# Fitting an antibody to centromere protein X

A phenylalanine sits one residue from the end of the chicken centromere protein X sequence, between an aspartate and a closing valine. It belongs to a mostly helical site that mixes hydrophobic and charged side chains.

Target sequence: MEEREGGFRKETVERLLRLHFRDGRTRVNGDALLLMAELLKVFVREAAARAARQAQAEDLEKVDIEHVEKVLPQLLLDFV

Starting antibody Fv: VH: EVQLVQSGAEVKKPGASVKVSCKASGYTFFVYNMHWVRQAPGQGLEWIGGIYLFRGKTFYRRKFQGRVTMTADTSTSTVYMELSSLRSEDTAVYYCARYLKFATYADYWGQGTLVTVSS VL: DVQVTQSPSSLSASVGDRVTITCRSSESLYSISYRNGLSWYLHKPGKAPQLLIYEASNRESGVPDRFSGSGSGTDFTLTISSLQPEDFATYYCQQGRSKPITFGQGTKVEIK

Structure prediction before any mutation:
Amino acid sequence: MEEREGGFRKETVERLLRLHFRDGRTRVNGDALLLMAELLKVFVREAAARAARQAQAEDLEKVDIEHVEKVLPQLLLDFV
Amino acid sequence: EVQLVQSGAEVKKPGASVKVSCKASGYTFFVYNMHWVRQAPGQGLEWIGGIYLFRGKTFYRRKFQGRVTMTADTSTSTVYMELSSLRSEDTAVYYCARYLKFATYADYWGQGTLVTVSS
Amino acid sequence: DVQVTQSPSSLSASVGDRVTITCRSSESLYSISYRNGLSWYLHKPGKAPQLLIYEASNRESGVPDRFSGSGSGTDFTLTISSLQPEDFATYYCQQGRSKPITFGQGTKVEIK
Repeated sequence: MEEREGGFRKETVERLLRLHFRDGRTRVNGDALLLMAELLKVFVREAAARAARQAQAEDLEKVDIEHVEKVLPQLLLDFV
Repeated sequence: EVQLVQSGAEVKKPGASVKVSCKASGYTFFVYNMHWVRQAPGQGLEWIGGIYLFRGKTFYRRKFQGRVTMTADTSTSTVYMELSSLRSEDTAVYYCARYLKFATYADYWGQGTLVTVSS
Repeated sequence: DVQVTQSPSSLSASVGDRVTITCRSSESLYSISYRNGLSWYLHKPGKAPQLLIYEASNRESGVPDRFSGSGSGTDFTLTISSLQPEDFATYYCQQGRSKPITFGQGTKVEIK
């Protein structure tokens, strides 16, 4: 509960990563978890900001899935 | 406390190479990209290029393409810029500068490294 | 390449003066991805450059409120409302909308 203020908890990130490991022995280093949590926060904030500006550019106040889809290609290129 | 600490001044002859280091501390290294900017005597700031630390992807200004190499050592949080085939006009102060991912501006700069190219 | 041009190249001013520096871009710096990708820096010899203003009008944390930025698209202004002794320096605008990243030629603010 205390960890929701604009970030991802390390425990939540670990659980998500482990759900998608094909090998049950795969472990994630604590520094790697902190890095992943920070990267997710930065990515989600920027995705939200760009989608909002896209909706505004179309003279709309509500962000729809279409706005997110329009900004994702460049966002992904900027992320990696 | 964020710090970008650069290696010391260098004196080189024309045709040589120089490798400048920039050691980062006090922040999450991978959330930022590192760029290099120089200032020759009596001139303004000139962007050289940058390195995106996640994949080691580099971008160089065309005039430096083929002469500049930027690398990173993530174990020491250090970025390097190597400039080869030095000429007298490469005499400048070289700065590292960090850019938050997705940002268009440098929020923190290293102290600068003077590189002097003279015969 | 996107070019940015500052005006003036230099100026002389006294403590307390209002100082205005302009930066003009050869192309619009606004985009959905990068907003107005124009920033302003202060630079003194022997020191690292210091960010003052980002995204045209946002003051960086710790920067005094006498510094303000304005403008959009191609025309941008840095204003110092009341010049202080520590403000004598060279000022640069920088576009970051597209690579190569480019800086204005600089504006040297000197004591009168």

All structures here were computed, and the outcomes rest on predictions rather than measured affinities. Each step edited the template, meaning the best design so far, and was compared with it. Antibody residues are marked heavy or light, and all others belong to the target. Numbering is sequential along each chain.

## The heavy CDR3 and light CDR1 loops

Step 1 put tryptophan in place of heavy Lys101 and glutamine in place of light Tyr30. Predicted binding strength was lower than for the template. Neither design could be placed reliably on the target, so contacts offered no explanation, and the starting design stayed.

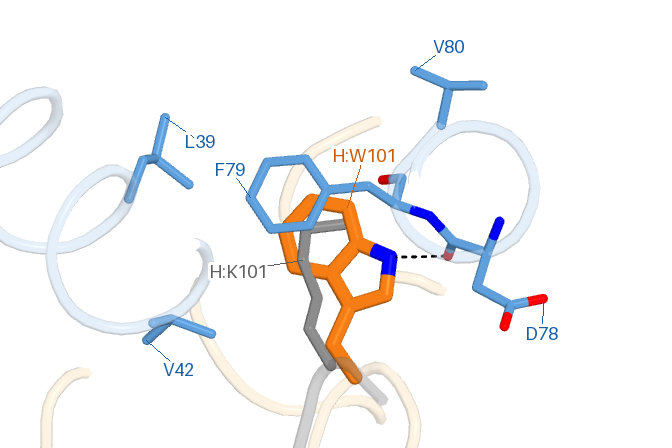
Tryptophan in place of heavy Lys101, with the old side chain gray, the new one orange, and target Leu39, Val42, Asp78, Phe79 and Val80 blue. These views use one predicted model apiece and draw its polar contacts as dashes; the description keeps to bonds found in a majority of the models.

Step 2 tried asparagine in place of light Ser33 and tyrosine in place of light Arg35. The computed verdict was probably unfavorable. The antibody's position remained uncertain, and neither edit was kept.

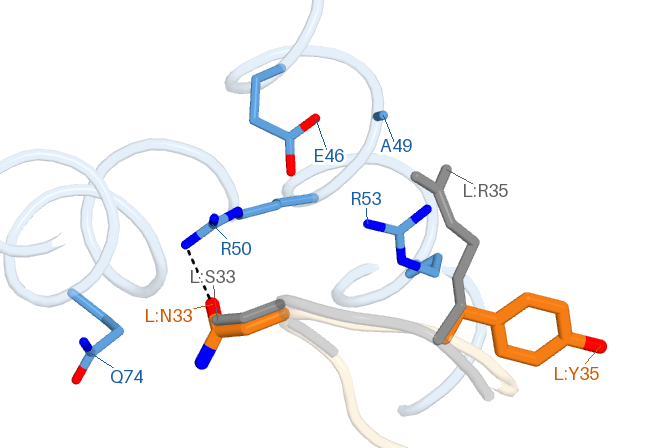
Asparagine in place of light Ser33 and tyrosine in place of light Arg35, with target Glu46, Arg50, Arg53 and Gln74.

Step 3 put alanine in place of light Arg35. Calculations indicated that this slightly favored complex formation. The antibody now took up a credible position, with light Ala35 against target Arg53. Removing a long, positive side chain may have eased crowding or repulsion beside that arginine. This variant became the template.

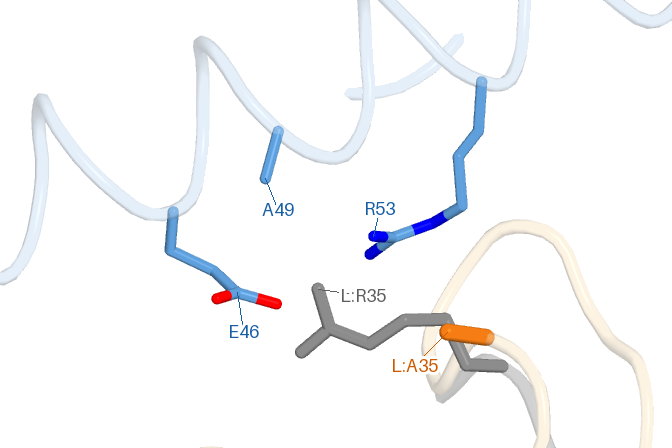
Alanine in place of light Arg35, with target Glu46, Ala49 and Arg53.

## Heavy CDR2 alongside light CDR1

Step 4 combined lysine in place of heavy Phe54 with glutamate in place of light Ala35. Modelled binding deteriorated. Heavy Phe54 had lacked a consistent partner, while light Ala35 had rested on Arg53. With both positions charged, the complex lost its defined arrangement. Neither edit could be blamed alone, and both were dropped.

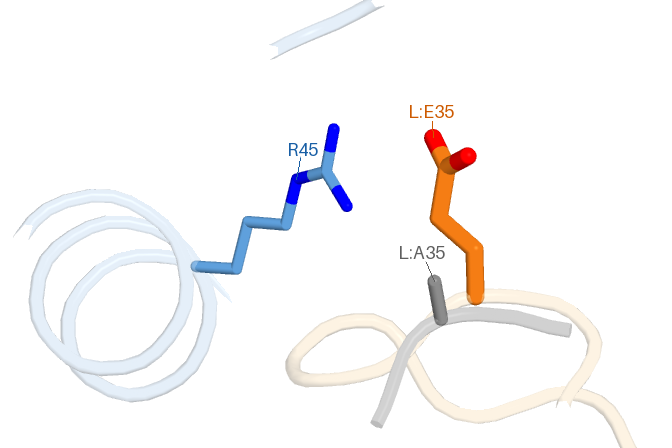
Glutamate in place of light Ala35, with target Arg45 and the old binder laid onto the new pose.

Step 5 put lysine in place of heavy Tyr52 and leucine in place of heavy Phe54. The variant was expected to bind more tightly than the template. Neither ring had made lasting contact, whereas heavy Lys52 grazed Leu77, Asp78 and Val80, and heavy Leu54 brushed Leu39 and Phe79. Elsewhere, heavy Phe102 met Phe43, and light Ser33 gained backbone hydrogen bonds to Arg50 and Arg53. The pair may have let the whole antibody seat better, and both were carried forward.

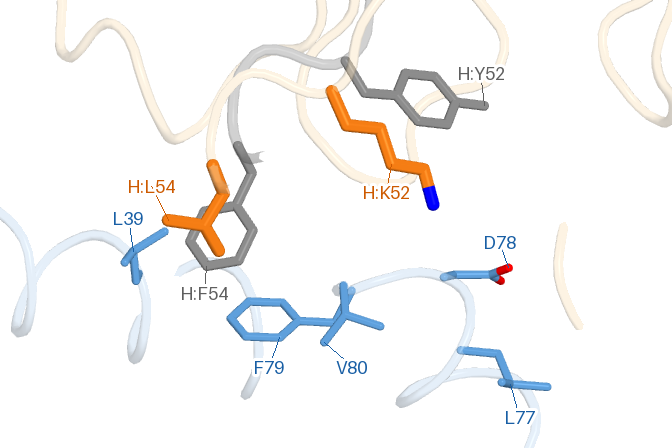
Lysine in place of heavy Tyr52 and leucine in place of heavy Phe54, with target Leu39 and Leu77 through Val80.

Step 6 tried tyrosine in place of light Ile32. Predicted binding strength fell below the template's. The isoleucine had lain against Arg53 and Gln54, with a backbone hydrogen bond to Arg53, but the variant had no dependable placement. The larger ring perhaps did not fit so close to the helix. Isoleucine stayed.

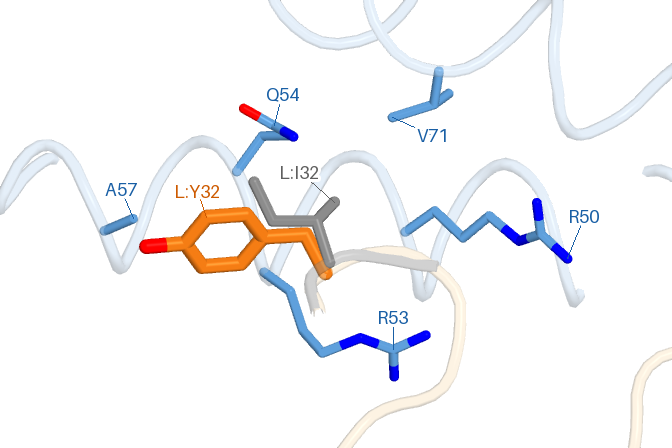
Tyrosine in place of light Ile32, with target Arg50, Arg53, Gln54, Ala57 and Val71.

## The helical face from Val42 to Arg53

Step 7 put leucine in place of heavy Lys101 and aspartate in place of light Ser33. The predicted verdict on binding was favorable. The lysine had touched Phe79 and hydrogen-bonded to its backbone; leucine gave up that bond but packed against both Val42 and Phe79. Light Asp33 kept a backbone hydrogen bond to Arg50, added a salt bridge to it, and lay against Arg50 and Gln74. Heavy Lys52 also gained a hydrogen bond to the Val80 backbone. Both edits suited their surroundings and entered the template, though their contributions could not be separated.

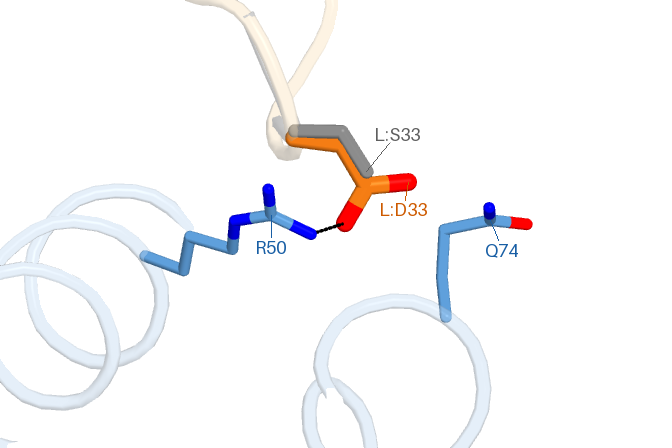
Aspartate in place of light Ser33, with target Arg50 and Gln74.

Step 8 paired arginine in place of heavy Phe102 with glutamine in place of light Tyr30. Calculations indicated that the pair strongly disfavored complex formation. Heavy Phe102 had nestled among Val42, Phe43, Glu46, Leu75, Asp78 and Phe79, and light Tyr30 had leaned on Arg53. The variant had no trustworthy orientation and was discarded. A charge in that largely hydrophobic hollow was a plausible cause, though this step did not isolate it.

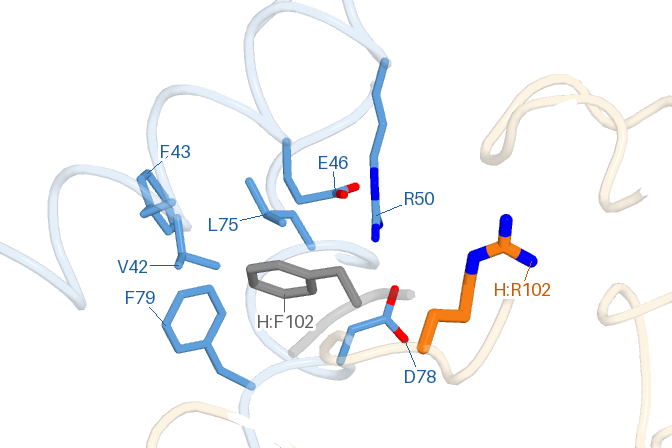
Arginine in place of heavy Phe102, with target Val42, Phe43, Glu46, Leu75, Asp78 and Phe79.

Step 9 put asparagine in place of light Asp33 and tyrosine in place of light Ala35. Computed binding weakened. Asparagine exchanged the Arg50 salt bridge for a hydrogen bond, and tyrosine touched Arg53 as alanine had. Heavy Lys52 gained a bond to the Leu77 backbone, but light Tyr30 lost Arg53 and heavy Phe30 lost Leu35. Either lost charge or added bulk could have been responsible, and the template stood.

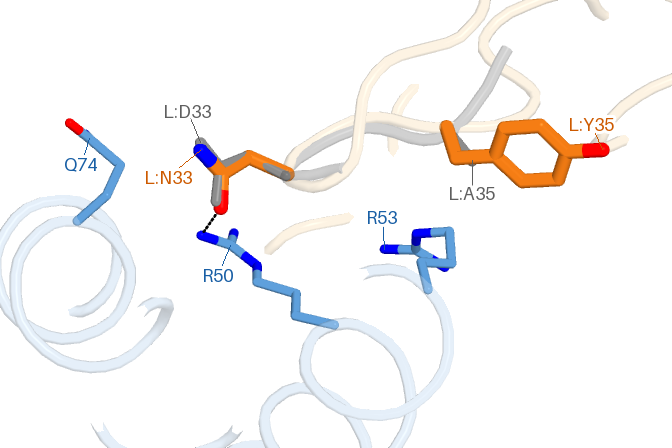
Asparagine in place of light Asp33 and tyrosine in place of light Ala35, with target Arg50, Arg53 and Gln74.

## Heavy CDR2 and the end of the target chain

Step 10 put phenylalanine in place of heavy Arg55. The variant was expected to bind slightly more tightly. Arginine had only skimmed Val80, whereas the ring packed against both Phe79 and Val80, probably a better match for these nonpolar side chains. The edit was kept.

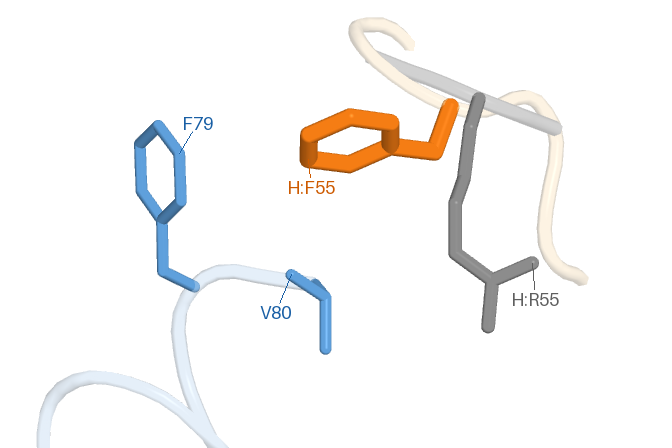
Phenylalanine in place of heavy Arg55, with target Phe79 and Val80.

Step 11 tried alanine in place of heavy Thr58. Predicted binding strength was about level with the template's. Neither residue engaged the target consistently, which may explain the indifference. Heavy Lys52 gained packing against Val80, while heavy Leu101 lost it against Phe79. Threonine was retained.

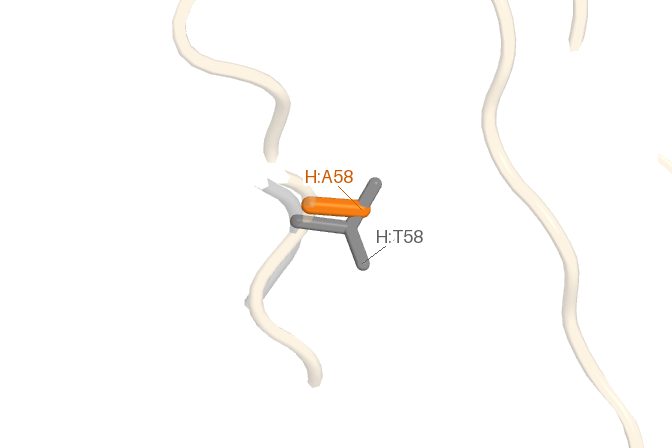
Alanine in place of heavy Thr58, with no target residue close enough to be drawn.

## The surfaces around Leu35 and Phe43

Step 12 put tryptophan in place of heavy Phe30, in CDR1, and alanine in place of light Tyr30. The modelled verdict was unfavorable. Tryptophan still met Leu35, but alanine no longer reached Arg53. Although light Tyr34 gained a hydrogen bond to Gln74, heavy Lys52 lost its bond to Val80, heavy Leu54 left Leu39, and heavy Phe55 left Phe79. Either edit might have shifted the antibody, and neither was kept.

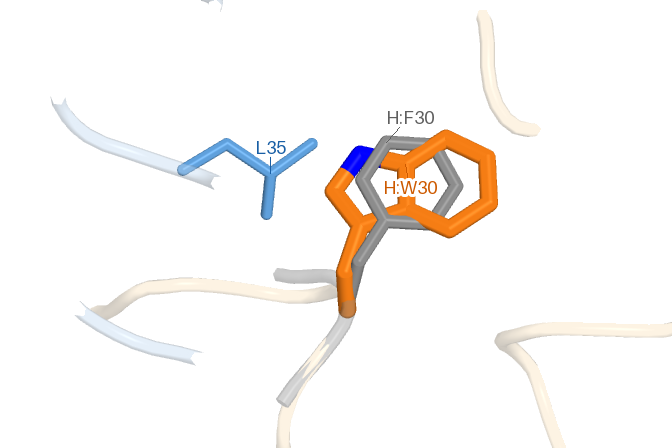
Tryptophan in place of heavy Phe30, with target Leu35.

Step 13 tested arginine in place of heavy Phe102 alone. By calculation, this greatly disfavored complex formation. Of the ring's partners, arginine retained only Glu46, forming a salt bridge with it while coming close to the like charge of Arg53. Heavy CDR2 also shifted, gaining some contacts but losing those noted for Leu39 and Phe79, along with a hydrogen bond to Asp78. The ion pair apparently could not repay the lost hydrophobic packing, and phenylalanine stayed.

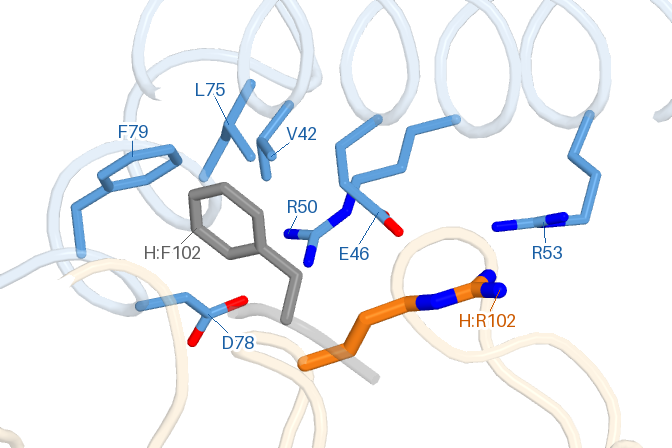
Arginine in place of heavy Phe102, with target Val42, Glu46, Arg50, Arg53 and Phe79.

Step 14 put leucine in place of heavy Phe30. Predicted binding improved. Both side chains rested on Leu35, so the contacts did not explain the gain. A smaller hydrophobic residue may simply have fitted more comfortably, which would agree with the tryptophan variant. Leucine joined the template.

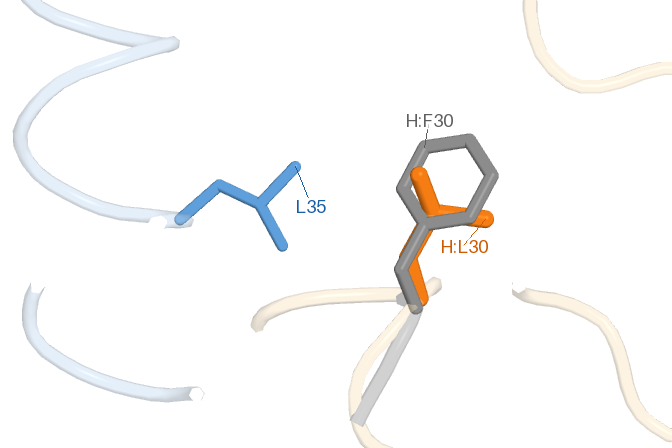
Leucine in place of heavy Phe30, with target Leu35.

Step 15 tried serine in place of heavy Phe102. The variant was expected to bind more weakly. Serine reached only Glu46. Heavy Val31 picked up Val42, but heavy Thr28 lost Glu38, and heavy Lys52 lost its bonds to the Asp78 and Val80 backbones. With both a small polar residue and a long charged one faring worse, this hollow seemed to need hydrophobic bulk. The edit was dropped.

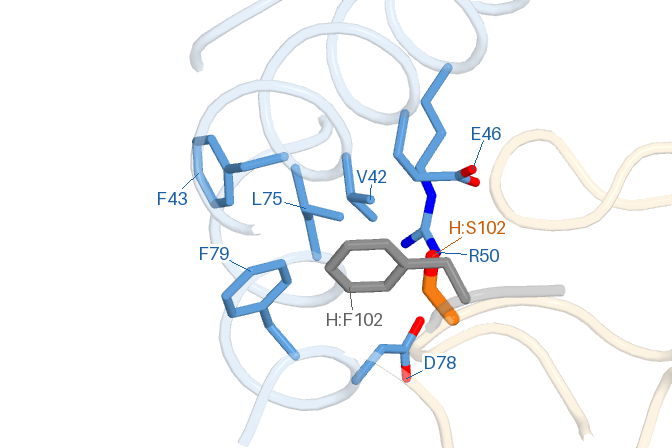
Serine in place of heavy Phe102, with target Val42, Phe43, Glu46, Leu75, Asp78 and Phe79.

## The charged residues Glu38, Arg50 and Asp78

Step 16 put glutamate in place of heavy Thr28, in CDR1. The computed verdict was neutral. Threonine had touched Leu35 and Glu38, while glutamate touched Leu34 and Glu38. Heavy Val31 gained contact with Val42, and heavy Lys57 with Val80. The position appeared tolerant, even of an acid near another acid, but the template was unchanged.

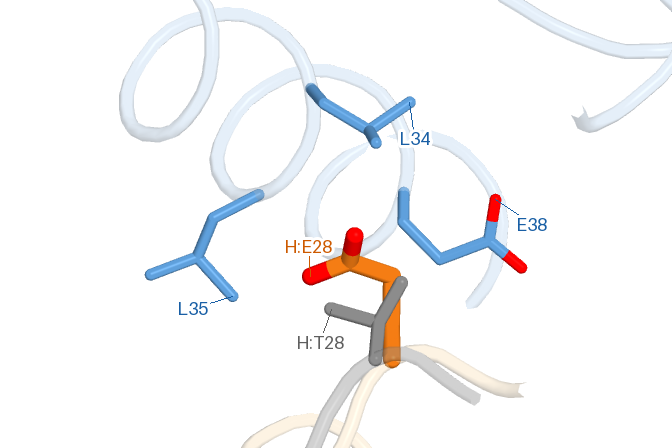
Glutamate in place of heavy Thr28, with target Leu34, Leu35 and Glu38.

Step 17 tested asparagine in place of light Asp33 alone. Calculations indicated that it was roughly neutral toward complex formation. A hydrogen bond replaced the Arg50 salt bridge, and packing against Arg50 and Gln74 persisted, although the backbone bond to Arg53 went and heavy Leu101 left Val42. The charge therefore seemed dispensable, suggesting that light Tyr35 had been the likelier liability in step 9. Aspartate stayed.

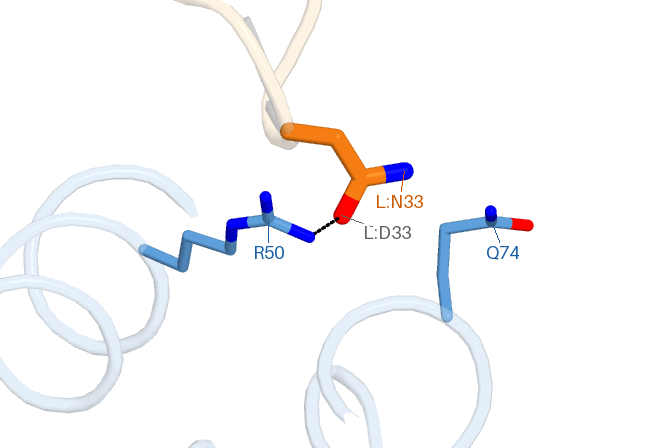
Asparagine in place of light Asp33, with target Arg50 and Gln74.

Step 18 put methionine in place of heavy Lys52 and glutamate in place of light Asp33. Modelled binding deteriorated sharply. Methionine, lacking lysine's amino group, lost the hydrogen bonds to the Asp78 and Val80 backbones and merely brushed Phe79. The longer glutamate still touched Arg50 and Gln74, but without aspartate's salt bridge or backbone bonds. Heavy Phe55 also came away from Phe79 and Val80. Either edit could have driven the decline, and both were rejected.

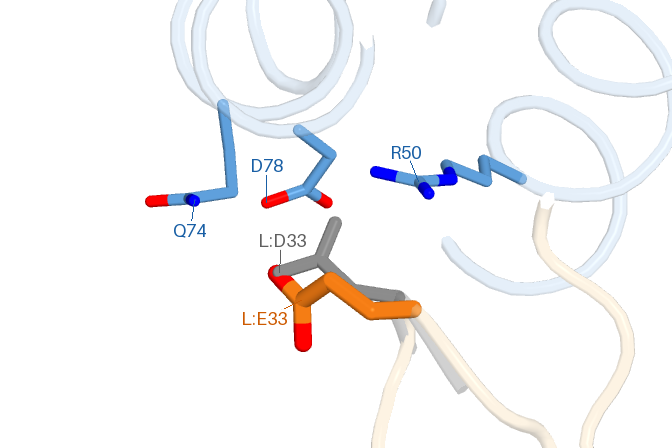
Glutamate in place of light Asp33, with target Arg50, Gln74 and Asp78.

## The whole interface

The best design overall came from step 14. It carried heavy Leu30, Lys52, Leu54, Phe55 and Leu101, with light Asp33 and Ala35. It ranked far above the start in predicted binding, and its interface was modelled with moderate confidence.

Final design: VH: EVQLVQSGAEVKKPGASVKVSCKASGYTFLVYNMHWVRQAPGQGLEWIGGIKLLFGKTFYRRKFQGRVTMTADTSTSTVYMELSSLRSEDTAVYYCARYLLFATYADYWGQGTLVTVSS VL: DVQVTQSPSSLSASVGDRVTITCRSSESLYSIDYANGLSWYLHKPGKAPQLLIYEASNRESGVPDRFSGSGSGTDFTLTISSLQPEDFATYYCQQGRSKPITFGQGTKVEIK

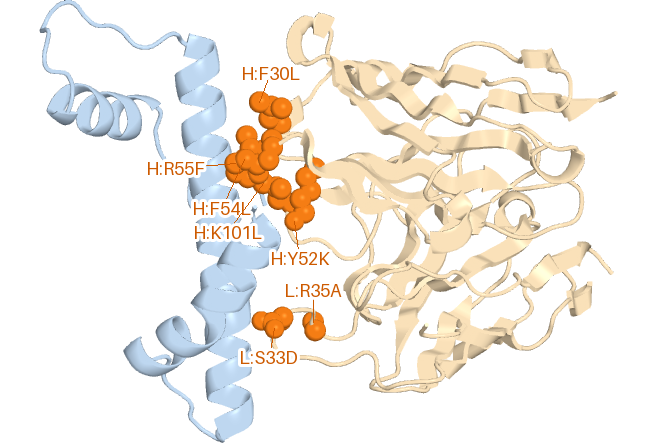
The final complex, with the target pale blue, the binder pale orange, and side chains that differ from the start as orange spheres.

The predictions favored a hydrophobic center supplied by the heavy chain. The clearest preference was for heavy Phe102, among target Val42, Phe43, Leu75 and Phe79. Single edits also supported heavy Leu30 against Leu35 and, slightly, heavy Phe55 against Phe79 and Val80. Heavy Leu54 and Leu101 extended the packing around Phe79, and heavy Lys52 donated hydrogen bonds to the target's terminal backbone, though these three were tested only in paired edits.

Along Arg50 and Arg53, the predictions favored a close-fitting light CDR1: isoleucine at light 32, a short polar aspartate or asparagine at light 33, and a small alanine at light 35. Heavy 28 and 58 tolerated the edits tried. The choices to avoid were arginine or serine at heavy 102, tyrosine at light 32, and probably bulky or charged residues at light 35 and large rings at heavy 30.